Engineer: How does a nanobody grip a site where exposed leucines sit beside hydroxyl groups and acidic side chains? The target is a PDZ domain-containing protein from Panagrolaimus.

Target sequence: MTSPSQKPDQSEQLNSDPTKRIVEVELEKNESGFGFNITGGTDEPYIPGHNGIFIARIRPDGVAARDGRLREGDRIISVNDHVLSGKTHNEAVEIFKQATGKVRLLIEQDAETIVLSKSLVHPN

Starting nanobody: QVQLVESGGGLVQAGGSLRLSCVVSGSTRRILISGWYRQAPGKQRELVAAIDRLGSKRYVDSVKGRFTISKDNAKKTVYLQMNSLKPEDTADYFCNLMLRFKKLREVWGQGTQVTVSS

Modelled complex:
């Protein structure tokens, strides 16, 4: 196993465990869809240097809003085990359009904020 | 739309303290990260401290233990408490906000000068 050589940083990491921010959310698509829009993709990254797909907007009367577990700035890792890494924006949109019934989403919560905060360490 | 006003800079002797304030005008709903940067003459602008919407704080190594970033959401103000100041802390200090609109956007203040004399 890996060495425990890392020491805790006392000032800024007390409440952030990346593995505790990955959740599975099951949503059932209705005639109006899932009720959210996405941003990002390999051809149009939302965050410079990061090709992920992020939730951009959640419509107030949609399925995702009624469920309540998704938020703007969450990253969508996969849809029914189809990983979104490496997809263009339109490829990701098409995956959501073709999904039917109950869909399992693997979500990294607050990924937008976490990725941006980490990138501040190296401004170049 | 969103504007920043920094204050609290000035001339201080080494070992002294200053508190910088960054007052945000306009909507704060979309702010993801608030930060303080500094730029000394002939140097590139560098991050000093940042605090994100989740409360996580980051500092450049040279200021850890001496500087503290905080925010007061009711006053729309971001603070940088600077203790044990050293001449190498002399710089223009700039408040910065990173915001979510359709795209990520940064807003910068005009800066406040901190001069630490020996």
């Amino acid at each position: 196993m890996t060495s425990p050589s890392q020491k805790p940083d006392q000032s800024e990491q007390l409440n952030s465990d990346p593995t505790k921010r990955i959740v599975e959310v099951e949503l059932e698509k209705n005639e109006s869809g899932f009720g959210f829009n996405i941003t990002g993709g390999t051809d149009e990254p939302y965050i410079p240097g990061h090709n992920g797909i992020f939730i951009a907007r959640i419509r107030p009367d949609g399925v995702a809003a009624r469920d309540g577990r998704l938020r703007e700035g969450d990253r969508i890792i996969s849809v029914n085990d189809h990983v979104l890494s490496g997809k263009t924006h339109n490829e990701a949109v098409e995956i959501f359009k073709q999904a039917t019934g109950k869909v399992r989403l693997l979500i990294e919560q607050d990924a937008e904020t976490i990725v941006l905060s980490k990138s501040l360490v190296h401004p170049n | 739309q969103v504007q920043l006003v920094e204050s609290g800079g000035g001339l201080v002797q080494a070992g002294g303290s200053l508190r910088l304030s960054c007052v945000v005008s306009g909507s704060t709903r979309r702010i993801l990260i608030s930060g303080w940067y500094r730029q000394a003459p002939g140097k590139q602008r560098e991050l000093v401290a940042a605090i994100d919407r989740l409360g996580s704080k980051r500092y450049v190594d040279s200021v850890k233990g001496r500087f503290t970033i905080s925010k007061d959401n009711a006053k729309k103000t971001v603070y940088l408490q600077m203790n044990s100041l050293k001449p190498e802390d002399t710089a223009d200090y700039f408040c910065n906000l990173m915001l979510r609109f359709k795209k990520l956007r940064e807003v910068w203040g005009q800066g406040t000068q901190v001069t630490v004399s020996s």

Analyst: It has to cover greasy surface while giving nearby polar groups suitable partners. The site centres on the target's helical stretch from Glu112 to Val121, flanked by loops carrying Tyr46, Glu72 and Asp110. Every structure and binding change here is computed from modelled interfaces, and none is measured. Nanobody numbering is sequential, and each trial is compared with the template, the best design so far.

Engineer: Take S56E, in CDR2. The serine hydrogen-bonds to the backbone of target Glu12.

Analyst: This mutation is predicted to boost binding and enters the template. Glu56 only grazes target Gln13 and Leu14, while binder Asp52 gains packing against target Ser117. Those contacts don't clearly explain the gain.

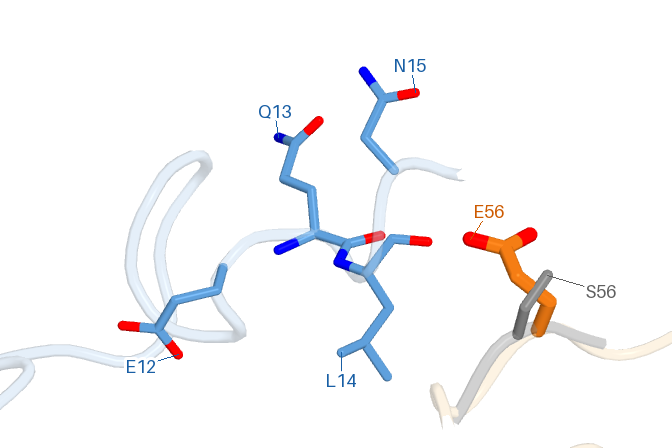
S56E beside target Glu12, Gln13 and Leu14, with the old side chain gray, the new one orange and target residues blue. The close-ups each come from a single predicted structure, whose polar contacts are dashed; the text follows the consensus of the predictions, so the two can differ.

Engineer: What about R58E with M98D? Arg58 hydrogen-bonds to target Ser117 and lies against Lys118, and CDR3's Met98 touches target Leu116.

Analyst: The pair is predicted to diminish binding sharply. No reliable pose emerges. Burying a carboxylate against leucine is probably costly, though either mutation could be responsible.

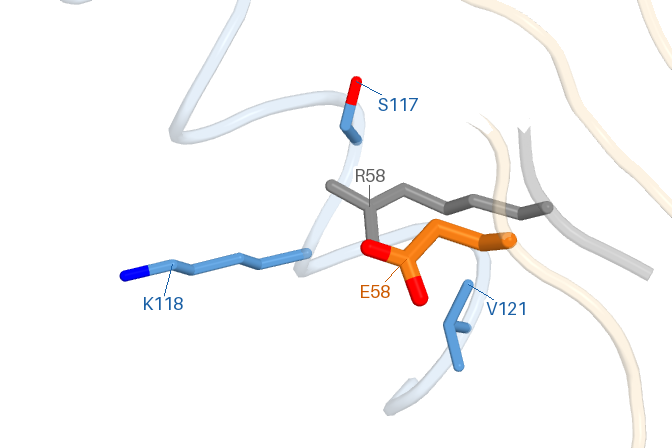
R58E near target Ser117, Lys118 and Val121.

Engineer: Next come L54F, E56T, K102V and L104I. Leu54 contacts target Asp110, Thr113 and Ile114, and Leu104 contacts target Tyr46, Ile47 and Leu116. Glu56 skims target Gln13 and Leu14, and Lys102 skims Tyr46.

Analyst: Together they are predicted to diminish binding. Phe54 trades target Ile114 for Leu14, Ile104 loses Ile47, Thr56 has no lasting contact, and Val102 still skims Tyr46. Binder Asp52 also lets go of target Ser117, and binder Arg30 of Glu72. These scattered losses may add up.

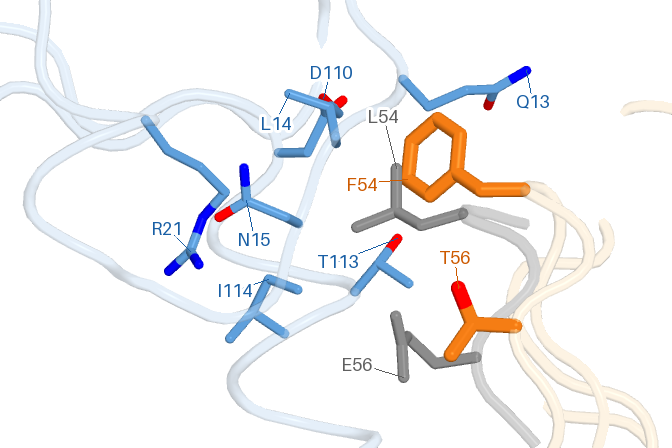
L54F and E56T, with target Leu14, Asp110, Thr113 and Ile114.

Engineer: And L32V with D52S? CDR1's Leu32 rests on target Glu112. Asp52 sits against target Thr113 and Ser117, hydrogen-bonding to the latter.

Analyst: The model predicts that they greatly diminish binding. Val32 adds target Thr113 and Leu116, but Ser52 scarcely reaches the helix. Binder Arg58 and Arg100 lose hydrogen bonds too, although Arg29 gains a salt bridge to target Glu72. Serine may be too short to hold Ser117, but its effect isn't isolated.

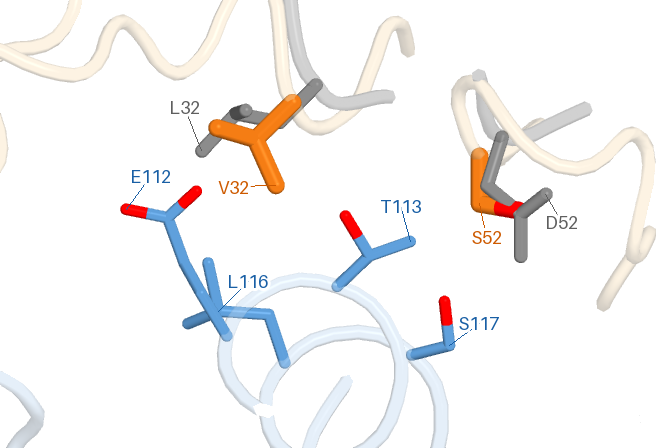
L32V and D52S against target Glu112, Thr113, Leu116 and Ser117.

Engineer: Consider L32N, L54S, R58N and L104W. The old residues touch, respectively, target Glu112, the patch around Thr113, Ser117 and Lys118, and the Tyr46, Ile47 and Leu116 cluster.

Analyst: This set is predicted to diminish binding severely. The complex has no dependable arrangement. Two leucines turn polar and another becomes bulky, so both lost hydrophobic packing and crowding are plausible.

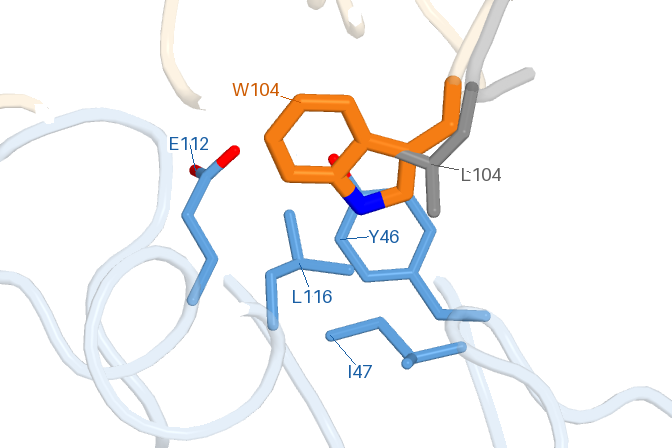
L104W beside target Tyr46, Ile47 and Leu116.

Engineer: How do R30G and D52K fare? Arg30 forms a salt bridge with target Glu72, and Asp52 has its hydrogen bond to target Ser117.

Analyst: They are expected to diminish binding heavily. The model cannot place the nanobody with confidence. Glycine cannot make the salt bridge, and lysine puts a long hydrogen-bond donor where a short acceptor sat. Either could matter.

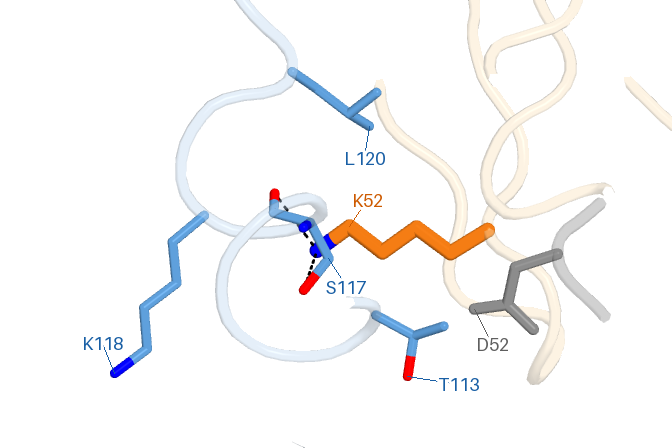
D52K near target Thr113 and Ser117.

Engineer: Then R29I with L104A. Arg29 has no persistent contact, while Leu104 spans target Tyr46, Ile47 and Leu116.

Analyst: That combination is predicted to diminish binding. Ile29 stays unengaged, Ala104 reaches only target Leu116, and binder Asp52 loses its packing on Ser117. A methyl group is probably too small to link the target's loop and helix.

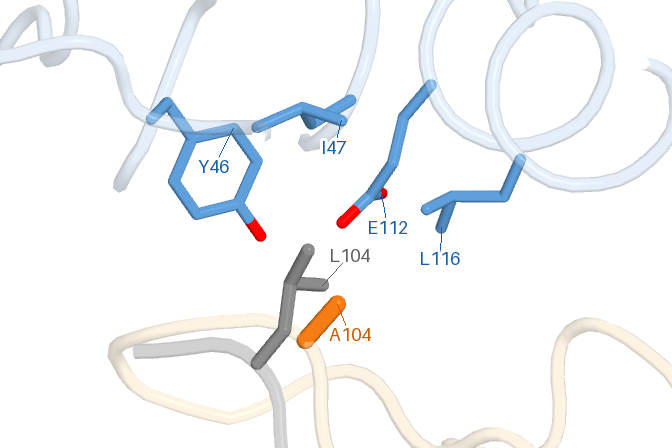
L104A among target Tyr46, Ile47 and Leu116.

Engineer: What of D52W and E56Q? Asp52 lies on target Thr113 and Ser117, and Glu56 brushes target Gln13 and Leu14.

Analyst: The prediction is that they diminish binding by a wide margin. No trustworthy pose remains. An indole may not fit where aspartate meets the helix, and it seems a likelier cause than the peripheral glutamine.

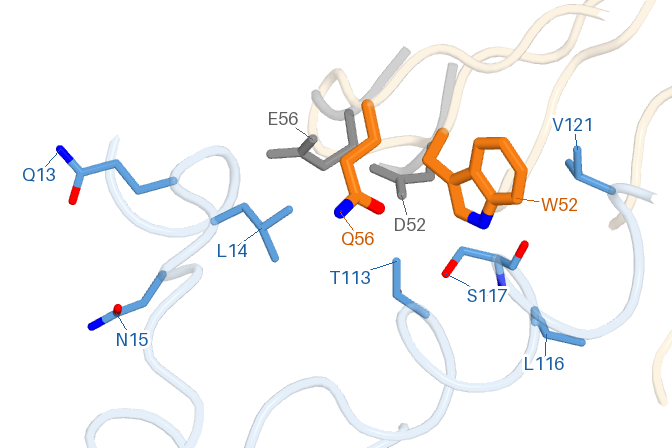
D52W and E56Q, with target Gln13, Leu14, Thr113 and Ser117.

Engineer: Now L32I and R58I. Leu32 touches target Glu112, and Arg58 contacts target Ser117 and Lys118, with hydrogen bonds to the serine.

Analyst: These are predicted to boost binding, and both join the template. Ile32 covers target Glu112, Thr113 and Leu116, and Ile58 covers Ser117, Leu120 and Val121. Broader nonpolar coverage of the helix seems to outweigh the lost polar contacts, which include those of binder Arg30 and Arg100 to Glu72's side chain and backbone, respectively. The credit can't be divided.

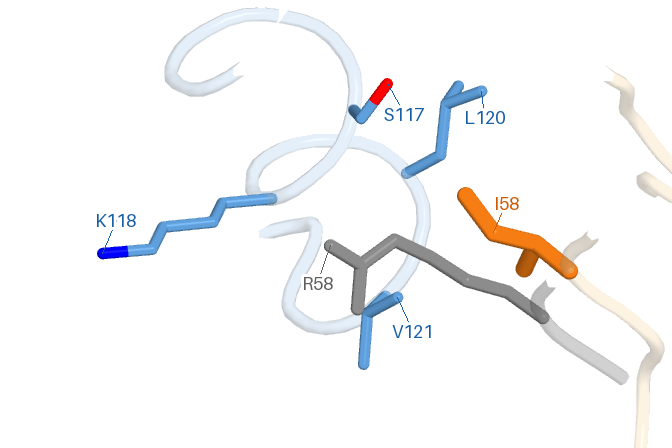
R58I along target Ser117, Lys118, Leu120 and Val121.

Engineer: What does R53K do alone? Arg53 forms a salt bridge with target Asp110 and leans on Thr113.

Analyst: Predicted binding is essentially unchanged, so the template keeps arginine. Lys53 holds on to target Thr113 without the salt bridge, suggesting that this ion pair contributes little.

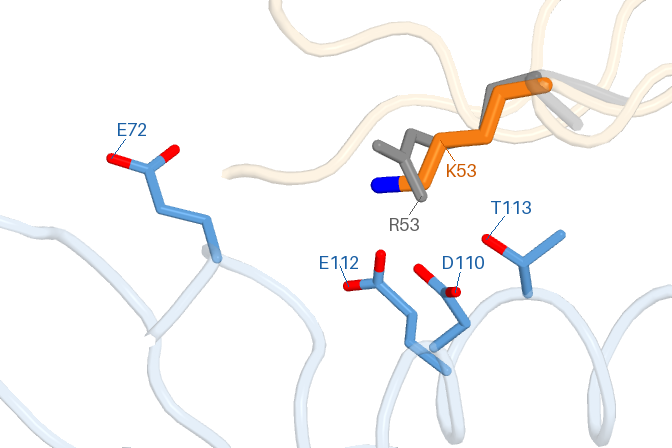
R53K near target Asp110 and Thr113.

Engineer: And R53E with F101L? Arg53 has those same partners, and Phe101 makes no regular contact.

Analyst: This trial is predicted to diminish binding. Glu53 pairs with target Arg71 and hydrogen-bonds to Thr113, but it also sits close to the negative Asp110. Repulsion may outweigh the new bonds, though Leu101, still off the target, could affect the shape of CDR3.

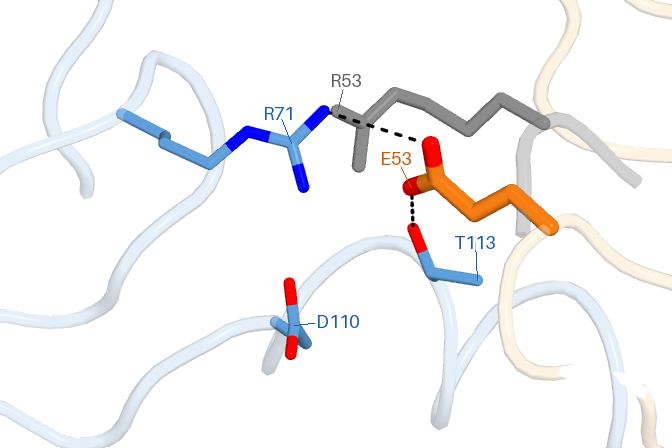
R53E with target Arg71, Asp110 and Thr113.

Engineer: Take D52F and I58W. Asp52 touches target Thr113 and bonds to Ser117, and Ile58 lies across target Ser117, Leu120 and Val121.

Analyst: The two rings are predicted to diminish binding drastically. The pose becomes uncertain. Phenylalanine cannot keep the hydrogen bond, and both side chains may crowd the helix.

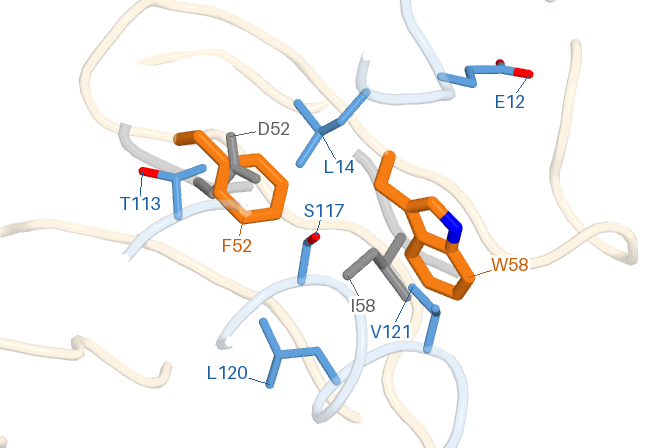
D52F and I58W by target Thr113, Ser117, Leu120 and Val121.

Engineer: How about I33T with L54M? Ile33 sits on target Leu116 and Leu120, and Leu54 on target Asp110 and Thr113.

Analyst: In the model, they diminish binding markedly. No convincing complex forms. Threonine's hydroxyl probably suits two leucines poorly, although the more flexible methionine may contribute.

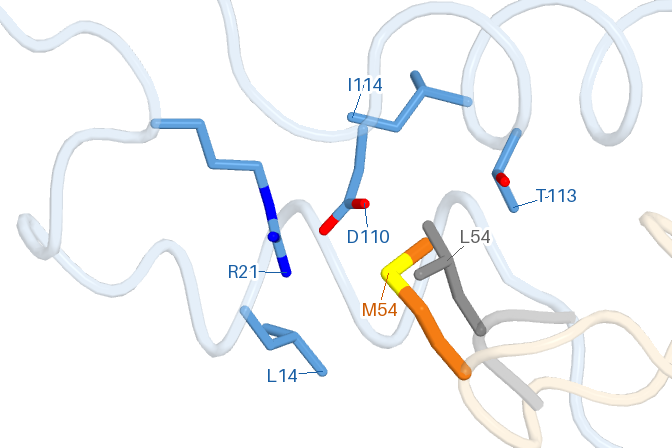
L54M beside target Leu14, Asp110 and Thr113.

Engineer: Next are I58F and L104M. Ile58 covers target Ser117, Leu120 and Val121, and Leu104 covers target Tyr46, Ile47 and Leu116.

Analyst: They are predicted to diminish binding. Phe58 loses target Leu120, and Met104 retains only Leu116, though binder Lys102 gains a backbone hydrogen bond to target Thr39. Both replacements are hydrophobic, so shape appears to matter too.

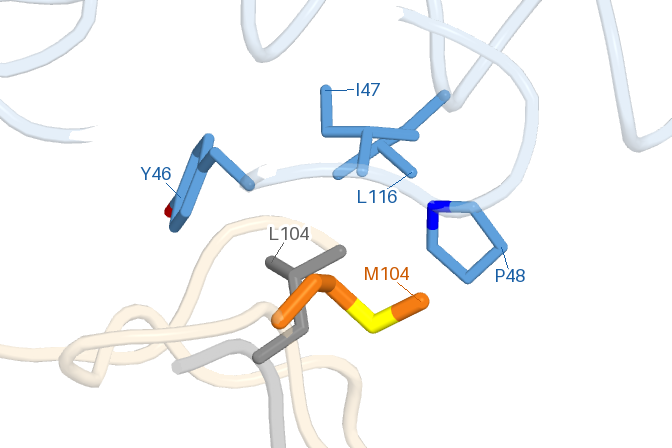
L104M near target Tyr46, Ile47 and Leu116.

Engineer: What about I33W with R100D? Ile33 contacts target Leu116 and Leu120, and Arg100 forms salt bridges with target Glu72 and Glu112.

Analyst: Expect these, on the predictions, to diminish binding steeply. The docking is too uncertain to read. Aspartate would face two negative charges, and tryptophan may overfill the space against the leucines.

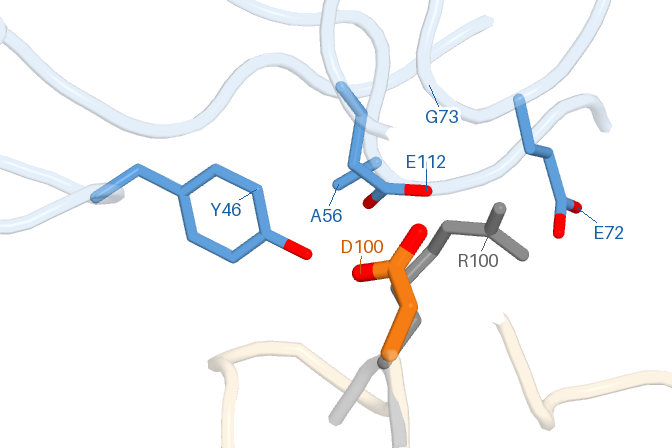
R100D, with the variant laid onto the earlier design's pose, near target Tyr46, Glu72 and Glu112.

Engineer: Consider T28I, D52N, R100Y and E106N. Thr28 and Glu106 have no stable contacts. Asp52 touches target Thr113 and bonds to Ser117, and Arg100 pairs with target Glu72 and Glu112.

Analyst: The group is predicted to boost binding and becomes the template. Asn52 keeps aspartate's contacts, Tyr100 settles against target Tyr46, and Ile28 and Asn106 stay clear. Binder Arg30 takes over the salt bridges to both glutamates, while Arg53 loses its own to Asp110. Adding aromatic packing while the acids stay paired may explain the gain, but no mutation is isolated.

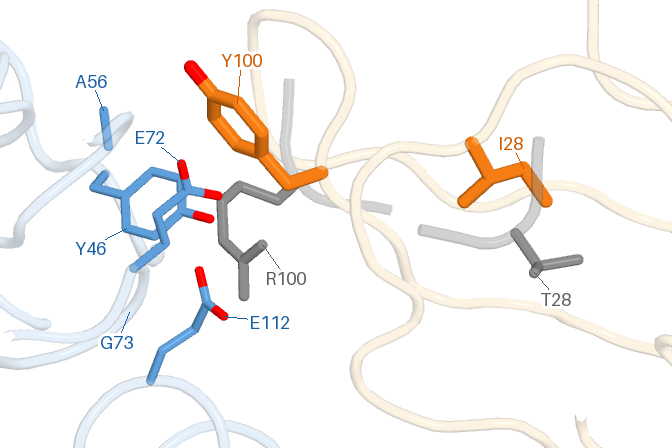
R100Y and T28I, with target Tyr46, Ala56, Glu72 and Glu112.

Engineer: Which design comes out best overall?

Analyst: That last template, carrying T28I, L32I, D52N, S56E, R58I, R100Y and E106N. Its interface is confidently modelled, and it is predicted to bind far better than the start.

Final nanobody: QVQLVESGGGLVQAGGSLRLSCVVSGSIRRIIISGWYRQAPGKQRELVAAINRLGEKIYVDSVKGRFTISKDNAKKTVYLQMNSLKPEDTADYFCNLMLYFKKLRNVWGQGTQVTVSS

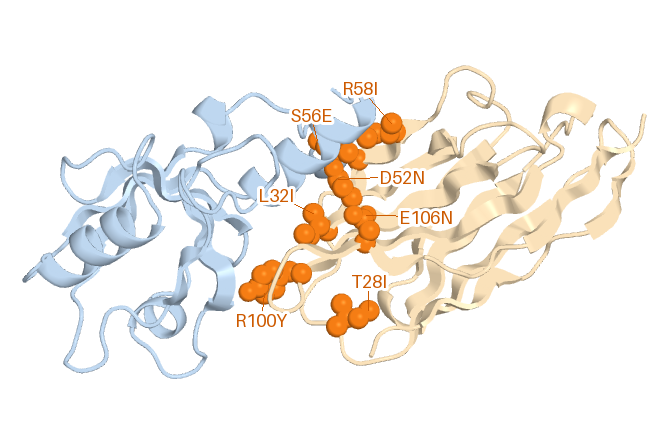
The whole final complex, with the target pale blue, the binder pale orange and side chains that differ from the start as orange spheres.

Engineer: So what does this target want from a binder?

Analyst: The predictions favor medium-sized hydrophobic side chains along the target's helix: binder Ile32, Ile33, Ile58 and Met98 cover the face bearing Leu116, Leu120 and Val121. Binder Leu54 rests by target Thr113, and Leu104 links target Leu116 to Tyr46, which binder Tyr100 also touches. Binder position 52 suits aspartate or asparagine, hydrogen-bonded to target Ser117. Target Glu72 and Glu112 favor positive partners, supplied here by binder Arg29 and Arg30.

The predictions argue against bulky rings at binder positions 33, 52 and 58, polar groups against the target's leucines, a shortened side chain at binder position 104, and acids facing its acidic patch. Most of these mutations come in groups, so the pattern is firmer than the verdict on any one residue.